# Mutations in a minibinder against a Flavobacteriales four helix bundle protein

The target is a four helix bundle protein from Flavobacteriales, possibly one domain of a longer chain.

Target sequence: MHNCKELTIWLDSFEIAKVVYDYSAHIPQKEDYGLISQMRRCSVSVPSNIAEGASRSSDKNFCRFLEIVLGSSFELQTQIELSQELFKIEYAMIDELYLKLTKNQKMIRSLINKLRL

Starting binder, 90 residues: SENEKTKKELVEAAKDASPEAQKLAKELLKVDPKEAIKKALKATFEAKDPDLKQAFFLMALALSLADKPNVKKDAKKDAIQQLKQIAKNQ

Predicted complex (target, then binder):
Amino acid sequence: MHNCKELTIWLDSFEIAKVVYDYSAHIPQKEDYGLISQMRRCSVSVPSNIAEGASRSSDKNFCRFLEIVLGSSFELQTQIELSQELFKIEYAMIDELYLKLTKNQKMIRSLINKLRL
Amino acid sequence: SENEKTKKELVEAAKDASPEAQKLAKELLKVDPKEAIKKALKATFEAKDPDLKQAFFLMALALSLADKPNVKKDAKKDAIQQLKQIAKNQ
Repeated sequence: MHNCKELTIWLDSFEIAKVVYDYSAHIPQKEDYGLISQMRRCSVSVPSNIAEGASRSSDKNFCRFLEIVLGSSFELQTQIELSQELFKIEYAMIDELYLKLTKNQKMIRSLINKLRL
Repeated sequence: SENEKTKKELVEAAKDASPEAQKLAKELLKVDPKEAIKKALKATFEAKDPDLKQAFFLMALALSLADKPNVKKDAKKDAIQQLKQIAKNQ
């Protein structure tokens, strides 16, 4: 199928998850079972759904998984923005994290569009 | 913490997991840290079972976090704890 693009999107989402686990460690510990847990699970679901969709035999099913991935990515972005507002977290790589998310979202949308023609 | 310690923690965390997860954890002991991360990521992408994909992903994540000396909480510990939870649910 489109192995080079699938792999790139997937590897980028893994890098995002690494940064999210690092970032969320700065959120107050009382959020361990709230925002921290939700954010970390969301960040893992993105690459998981990319890999699951890539294993499917049809472009239609792959597009369905990619739409789920976009939803999860926007939810993750919202959770990061909320944590920034609630806790005023100073994180040196915050702008880079937002850029990684935005780039990944654009690449996923581009792949959806290509698969649909 | 040291990458070799993390590899041993992954073997322990996966002890009740599927044979495939146990096998990968033991294979990661045999290779250097950067190769271990790459092997776990490749296994994640190739696995067909969703629980296995998540287990392999968490192994790669834990190994990658082991090299981050300034992580305020034990983010690695949380990734390993999630792996243990998946193993128990199998």

The target site is helical. It includes the aromatic residues Trp10, Phe14 and Tyr21, the smaller Ala17, Val44 and Ala51, basic Lys18, Arg40 and Arg41, and acidic Asp22 and Glu52.

All structures here are modeled, and every binding outcome is a prediction from those models, not a measurement. Mutations are made in the binder, and each mutant is compared with the parent sequence, the best design up to that point.

## The binder's helices

The first mutant combines Gln54Glu + Leu61Ile in helix 4. The starting design has no reliable placement on the target, so neither original residue has known partners. The predicted consequence is weakened binding. The mutant cannot be placed reliably either, leaving no contacts to explain the loss.

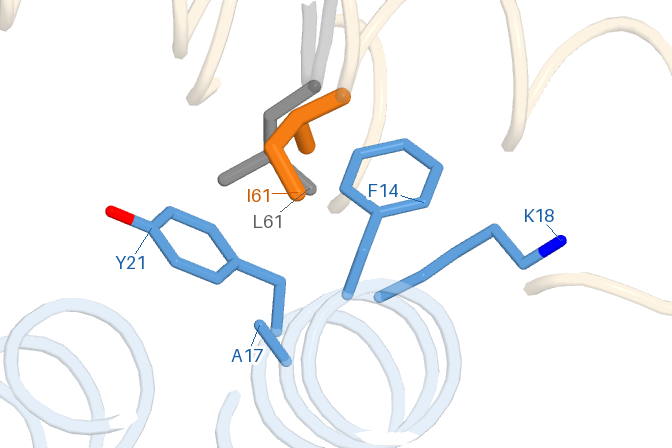
Leu61Ile is shown with target Phe14, Ala17, Lys18 and Tyr21, with the old side chain gray, the new one orange and target residues blue. Dashes in these pictures mark polar contacts in a single prediction; the text goes by what most predictions agree on, which may be fewer bonds.

Leu41Phe + Asp78Lys alters helices 3 and 5, again at positions without assigned partners. The computed verdict is unfavorable. The binding mode stays uncertain, and the effects of the added ring and the reversed charge cannot be separated.

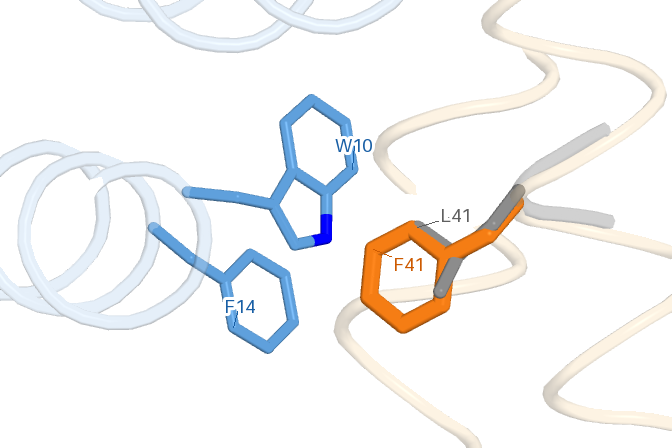
Leu41Phe is shown with target Trp10 and Phe14, with the old binder laid onto the new pose.

Phe57Val replaces a helix 4 aromatic residue whose contacts are likewise undefined. Predicted binding shows a gain over the parent sequence. A credible complex now emerges, with Val57 resting against target Phe14 and Val44. The smaller side chain probably lets the helix settle where a phenyl ring would crowd it. Phe57Val is carried forward.

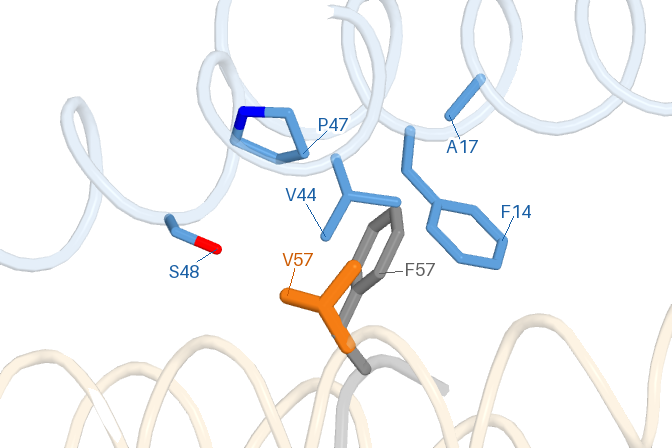
Phe57Val is shown with target Phe14, Ala17, Val44, Pro47 and Ser48.

## The surface around target Val44 and Tyr21

Gln54Val + Leu61Ser changes a glutamine lying against target Val44 and a leucine against target Lys18 and Tyr21. Per the model, binding moves sharply downward. The complex is no longer well defined. Losing the leucine's nonpolar surface is a plausible cause, although Val54 may contribute.

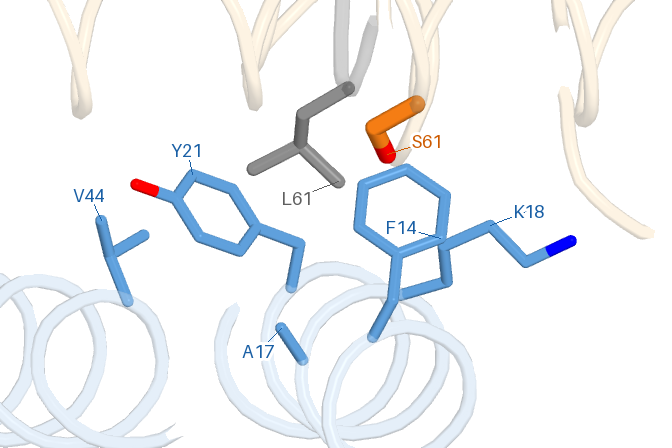
Leu61Ser is shown with target Phe14, Ala17, Lys18, Tyr21 and Val44.

Leu58Phe + Leu61Phe enlarges both the leucine touching target Val44 and the one touching target Lys18 and Tyr21. The consequence is greatly weakened predicted binding. No dependable placement remains, perhaps because one or both rigid rings are too bulky to fit between the helices.

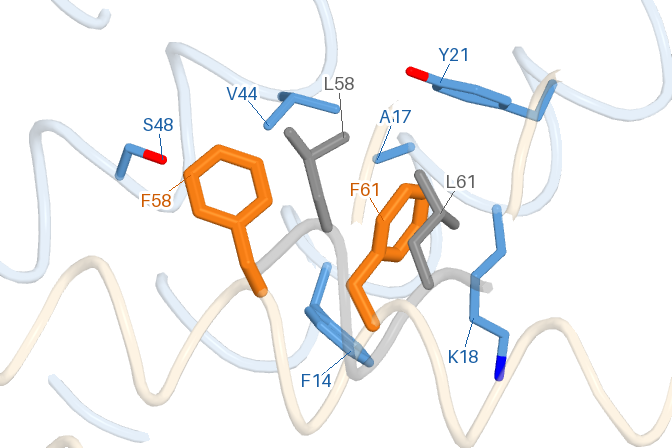
Leu58Phe + Leu61Phe is shown with target Phe14, Ala17, Lys18, Tyr21, Val44 and Ser48.

Ala75Gly removes a helix 5 methyl group that sits against target Tyr21. The predicted verdict is neutral. Gly75 only grazes target Tyr21 and Arg40, while binder Lys73 picks up contacts with target Ala25 and Gln29, which may offset the loss. The parent sequence keeps Ala75.

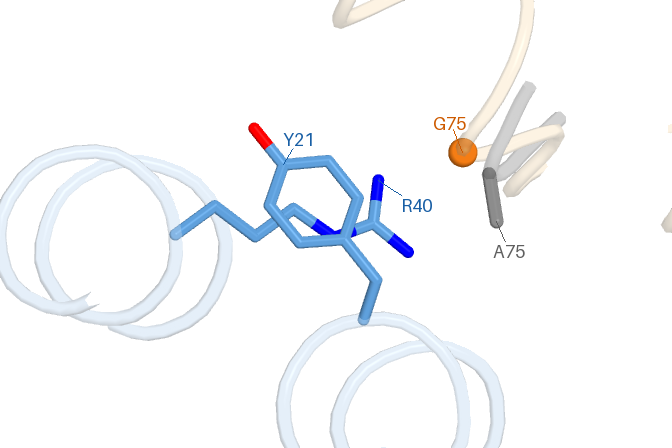
Ala75Gly is shown with target Tyr21 and Arg40.

Val57Ala + Ser64Phe shrinks the valine beside target Phe14 and Val44 and enlarges a serine beside target Lys18. The computed result is a large loss relative to the parent sequence. The model can no longer position the binder with confidence. Alanine may leave a gap, phenylalanine may obstruct the approach, or both.

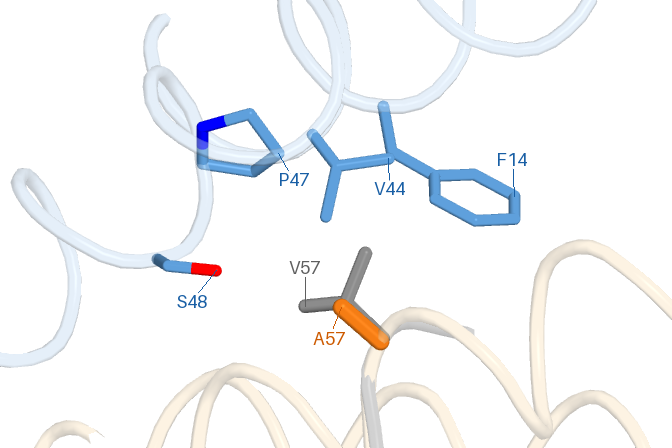
Val57Ala is shown with target Phe14, Val44, Pro47 and Ser48, with the mutant laid onto the earlier design's pose.

Gln54Leu + Ala79Val changes the glutamine at target Val44 and an alanine that just reaches target Tyr21. Modeled binding moves steeply downward. The binding mode again becomes uncertain. Both mutations add hydrophobic character, which is evidently not enough here, but the responsible position is unknown.

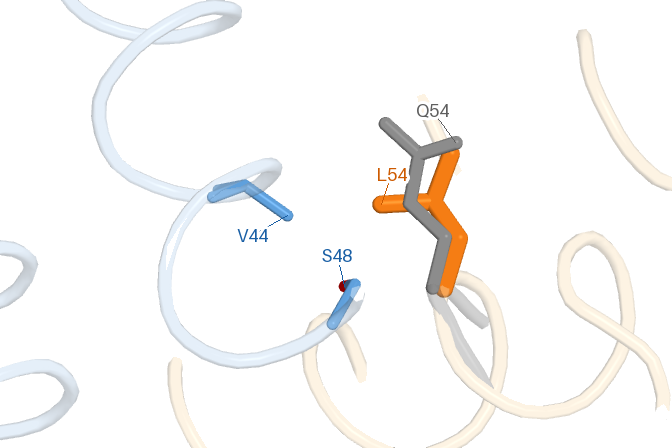
Gln54Leu is shown with target Val44 and Ser48, with the mutant laid onto the earlier design's pose.

## Aromatic and charged patches

Leu41Lys introduces a charge where a helix 3 leucine lies against target Trp10 and Phe14. The predicted consequence is greatly strengthened binding. Lys41 touches the same rings, so the contacts alone do not explain the gain. Its methylene chain may preserve the packing while its amino group reaches solvent or interacts with an aromatic face. Leu41Lys joins the parent sequence.

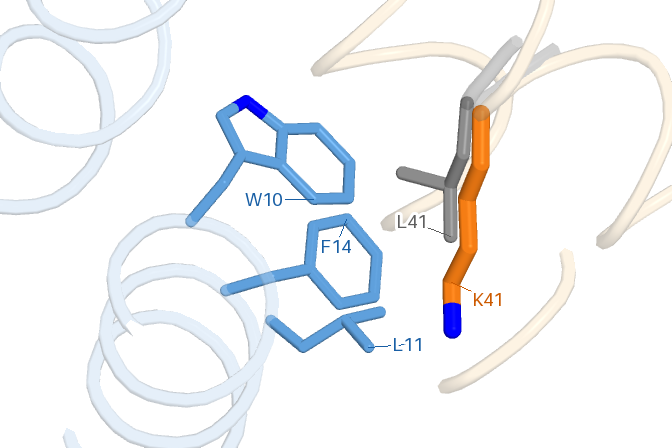
Leu41Lys is shown with target Trp10, Leu11 and Phe14.

Lys68Glu + Gln82Glu changes a loop lysine close to the like charge of target Lys18 and a helix 5 glutamine hydrogen-bonded to target Tyr21. The computed verdict is favorable. Glu68 packs and forms a salt bridge with target Lys18, and Glu82 trades the hydrogen bond for a salt bridge with target Arg41.

Elsewhere, binder Leu61 and Leu65 gain contacts with target Ala17 and Lys18, respectively, and a backbone hydrogen bond links binder Lys72 to target Asp22. Binder Val57 loses touch with target Phe14. Better charge complementarity is the likely benefit, though its division between the mutations is unknown. Both are carried forward.

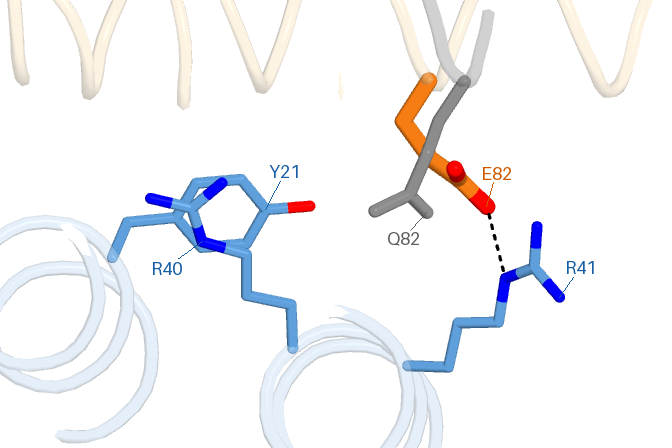
Gln82Glu is shown with target Tyr21, Arg40 and Arg41.

Phe45Ile removes a helix 3 ring that contacts target Trp10 and Ala51. Predicted binding is at parity with the parent sequence. Ile45 retains only Trp10. Binder Val57 regains target Phe14, while binder Leu58 and Ser64 lose target Val44 and Lys18, respectively. An aromatic ring appears dispensable here, but the mutation is not adopted.

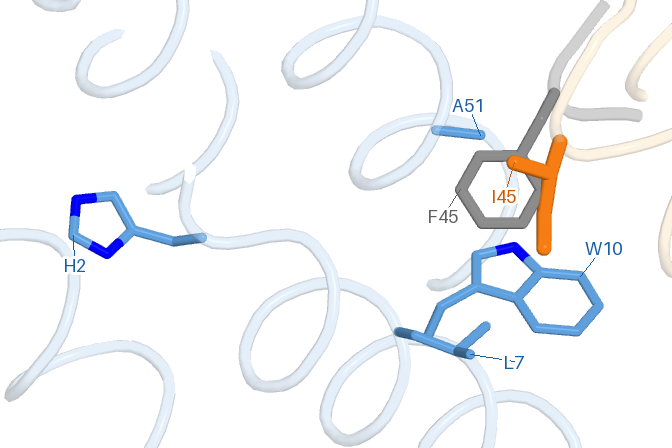
Phe45Ile is shown with target His2, Leu7, Trp10 and Ala51.

Phe45Met substitutes a flexible chain for the same ring at target Trp10 and Ala51. Per the model, binding moves neither up nor down. Met45 reaches target Met1, Leu7 and Trp10, and binder Ser64 again loses target Lys18. All three residues tested here cover Trp10, suggesting that nonpolar contact matters more than exact shape. Phe45 stays.

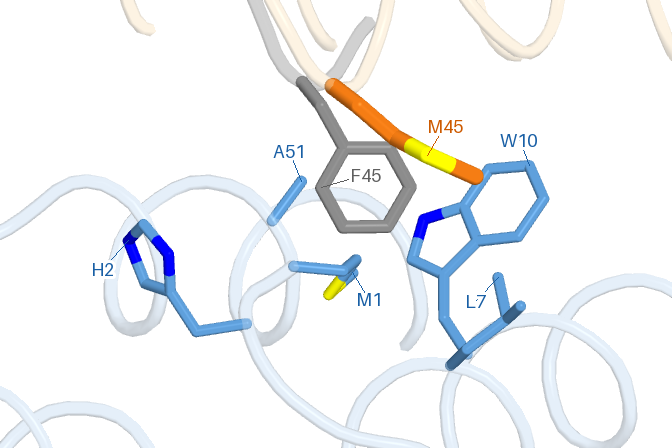
Phe45Met is shown with target Met1, His2, Leu7, Trp10 and Ala51.

## The loop and its flanking helices

Glu68Leu replaces the glutamate that packs and pairs with target Lys18. The consequence is weakened predicted binding. Leu68 makes only marginal contact with that lysine, and binder Val57 returns to target Phe14 without making up the difference. This single mutation suggests that the acid at position 68 contributes in its own right.

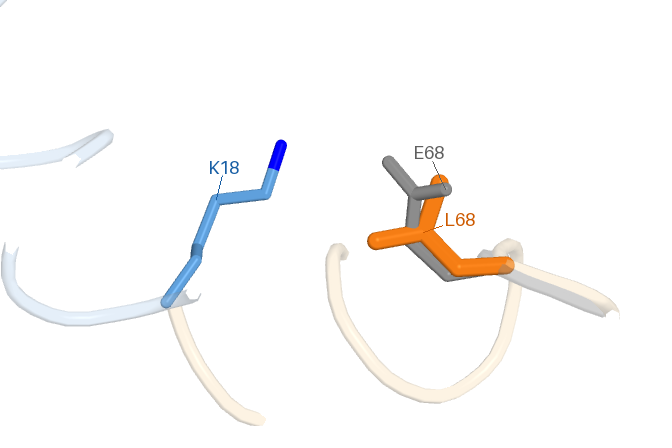
Glu68Leu is shown with target Lys18.

Asp78Trp replaces an aspartate that lies against target Tyr21 and Arg40 and forms a salt bridge with the latter. The modeled verdict is unfavorable. Trp78 still touches both residues, and binder Val57 regains target Phe14, but the salt bridge is gone. A large aromatic surface apparently cannot replace the charge pair.

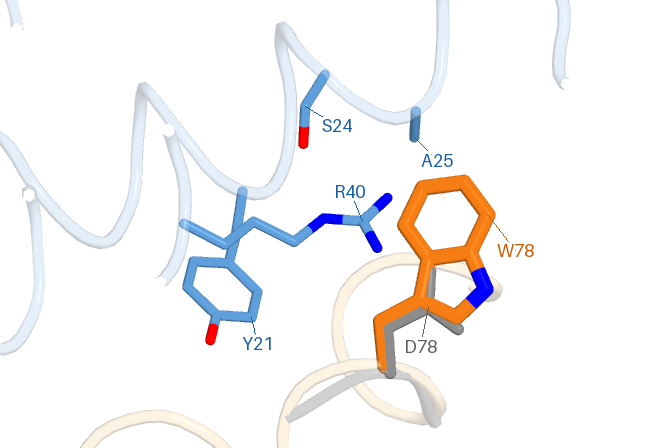
Asp78Trp is shown with target Tyr21, Ser24, Ala25 and Arg40.

Pro50Lys + Leu65Glu changes two helix 4 residues, a proline brushing target Glu52 and a leucine against target Lys18 and Tyr21. The predicted result is a large loss relative to the parent sequence. Lys50 hydrogen-bonds to target Asn49, while Glu65 scarcely reaches target Lys18 and loses Tyr21.

Binder Val57 gains target Phe14 and Pro47, but the loop loosens: Glu68 no longer packs against target Lys18, and both the Val71 contact and the Lys72 hydrogen bond with target Asp22 disappear. Leu65 may anchor this region through nonpolar packing, although removing the proline could also shift the helix.

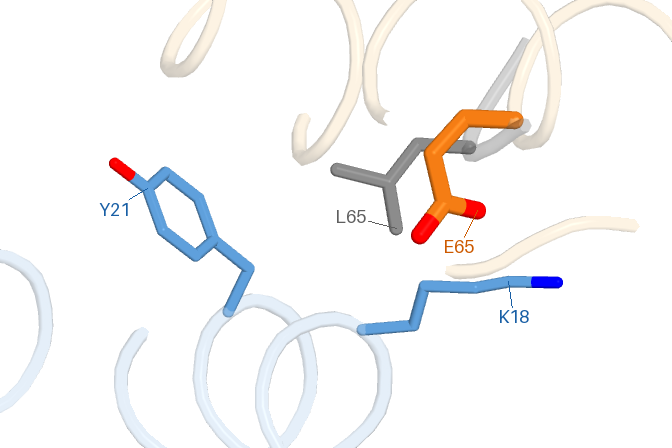
Leu65Glu is shown with target Lys18 and Tyr21.

Val71Thr puts a hydroxyl on a loop residue that touches target Asp22. Computed binding stays about level. Thr71 keeps the contact, probably because its branched shape resembles valine's, while binder Leu61 and Ser64 lose target Ala17 and Lys18, respectively. The parent sequence retains Val71.

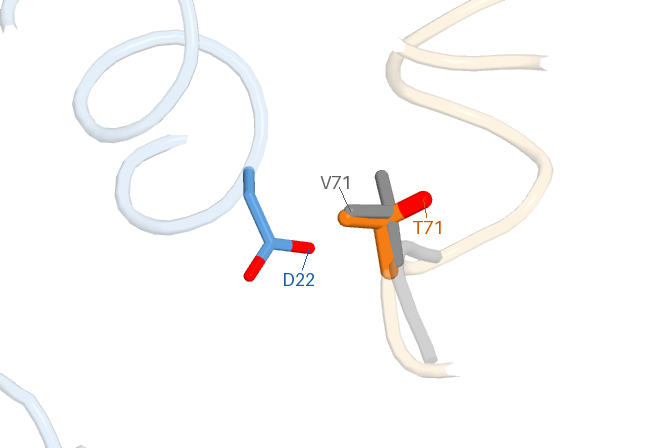
Val71Thr is shown with target Asp22.

Ala79Met lengthens a side chain that now sits against target Tyr21. The predicted consequence is weakened binding. Met79 still touches the ring, but binder Leu61 and Leu65 lose it, and binder Glu68 loses its packing with target Lys18. The extra bulk probably displaces neighbors that share the tyrosine.

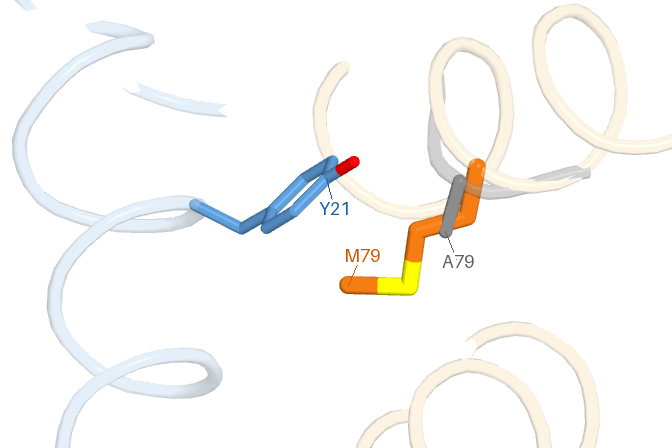
Ala79Met is shown with target Tyr21.

## What the target favors

The best design carries Leu41Lys + Phe57Val + Lys68Glu + Gln82Glu. It has a confidently modeled interface and is predicted to bind far better than the starting design.

Final binder: SENEKTKKELVEAAKDASPEAQKLAKELLKVDPKEAIKKAKKATFEAKDPDLKQAFVLMALALSLADEPNVKKDAKKDAIQELKQIAKNQ

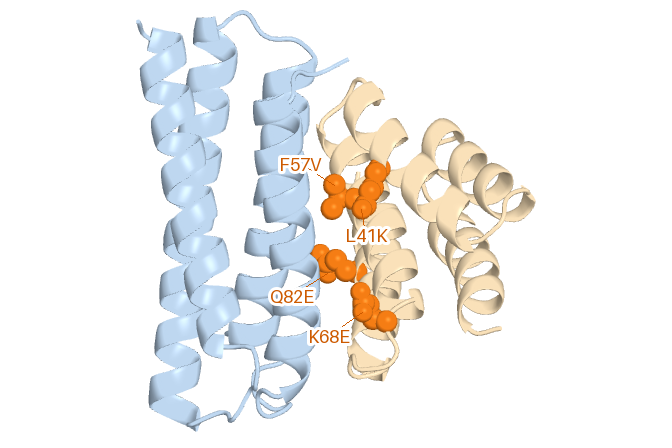
The whole final complex is shown with the target pale blue, the binder pale orange and the side chains that differ from the start as orange spheres.

The predictions favor a closely fitted nonpolar center. Binder position 57 prefers valine to phenylalanine beside target Val44. Leucines at 58, 61 and 65 cover target Val44, Phe14, Ala17, Lys18 and Tyr21, although their replacements were tested only in pairs. At binder position 41, lysine is favored over leucine against target Trp10 and Phe14, while position 45 accepts phenylalanine, isoleucine or methionine.

Around this center, the models favor acids facing basic residues: binder Glu68 at target Lys18, binder Asp78 at target Arg40 and binder Glu82 at target Arg41, the last supported only jointly with Glu68. Binder position 71 tolerates valine or threonine, position 75 tolerates alanine or glycine, and position 79 does best small.

The predictions argue against crowding target Tyr21 and against exchanging the acids at binder positions 68 and 78 for hydrophobic residues. With less certainty, they also disfavor polar or aromatic replacements for the central leucines.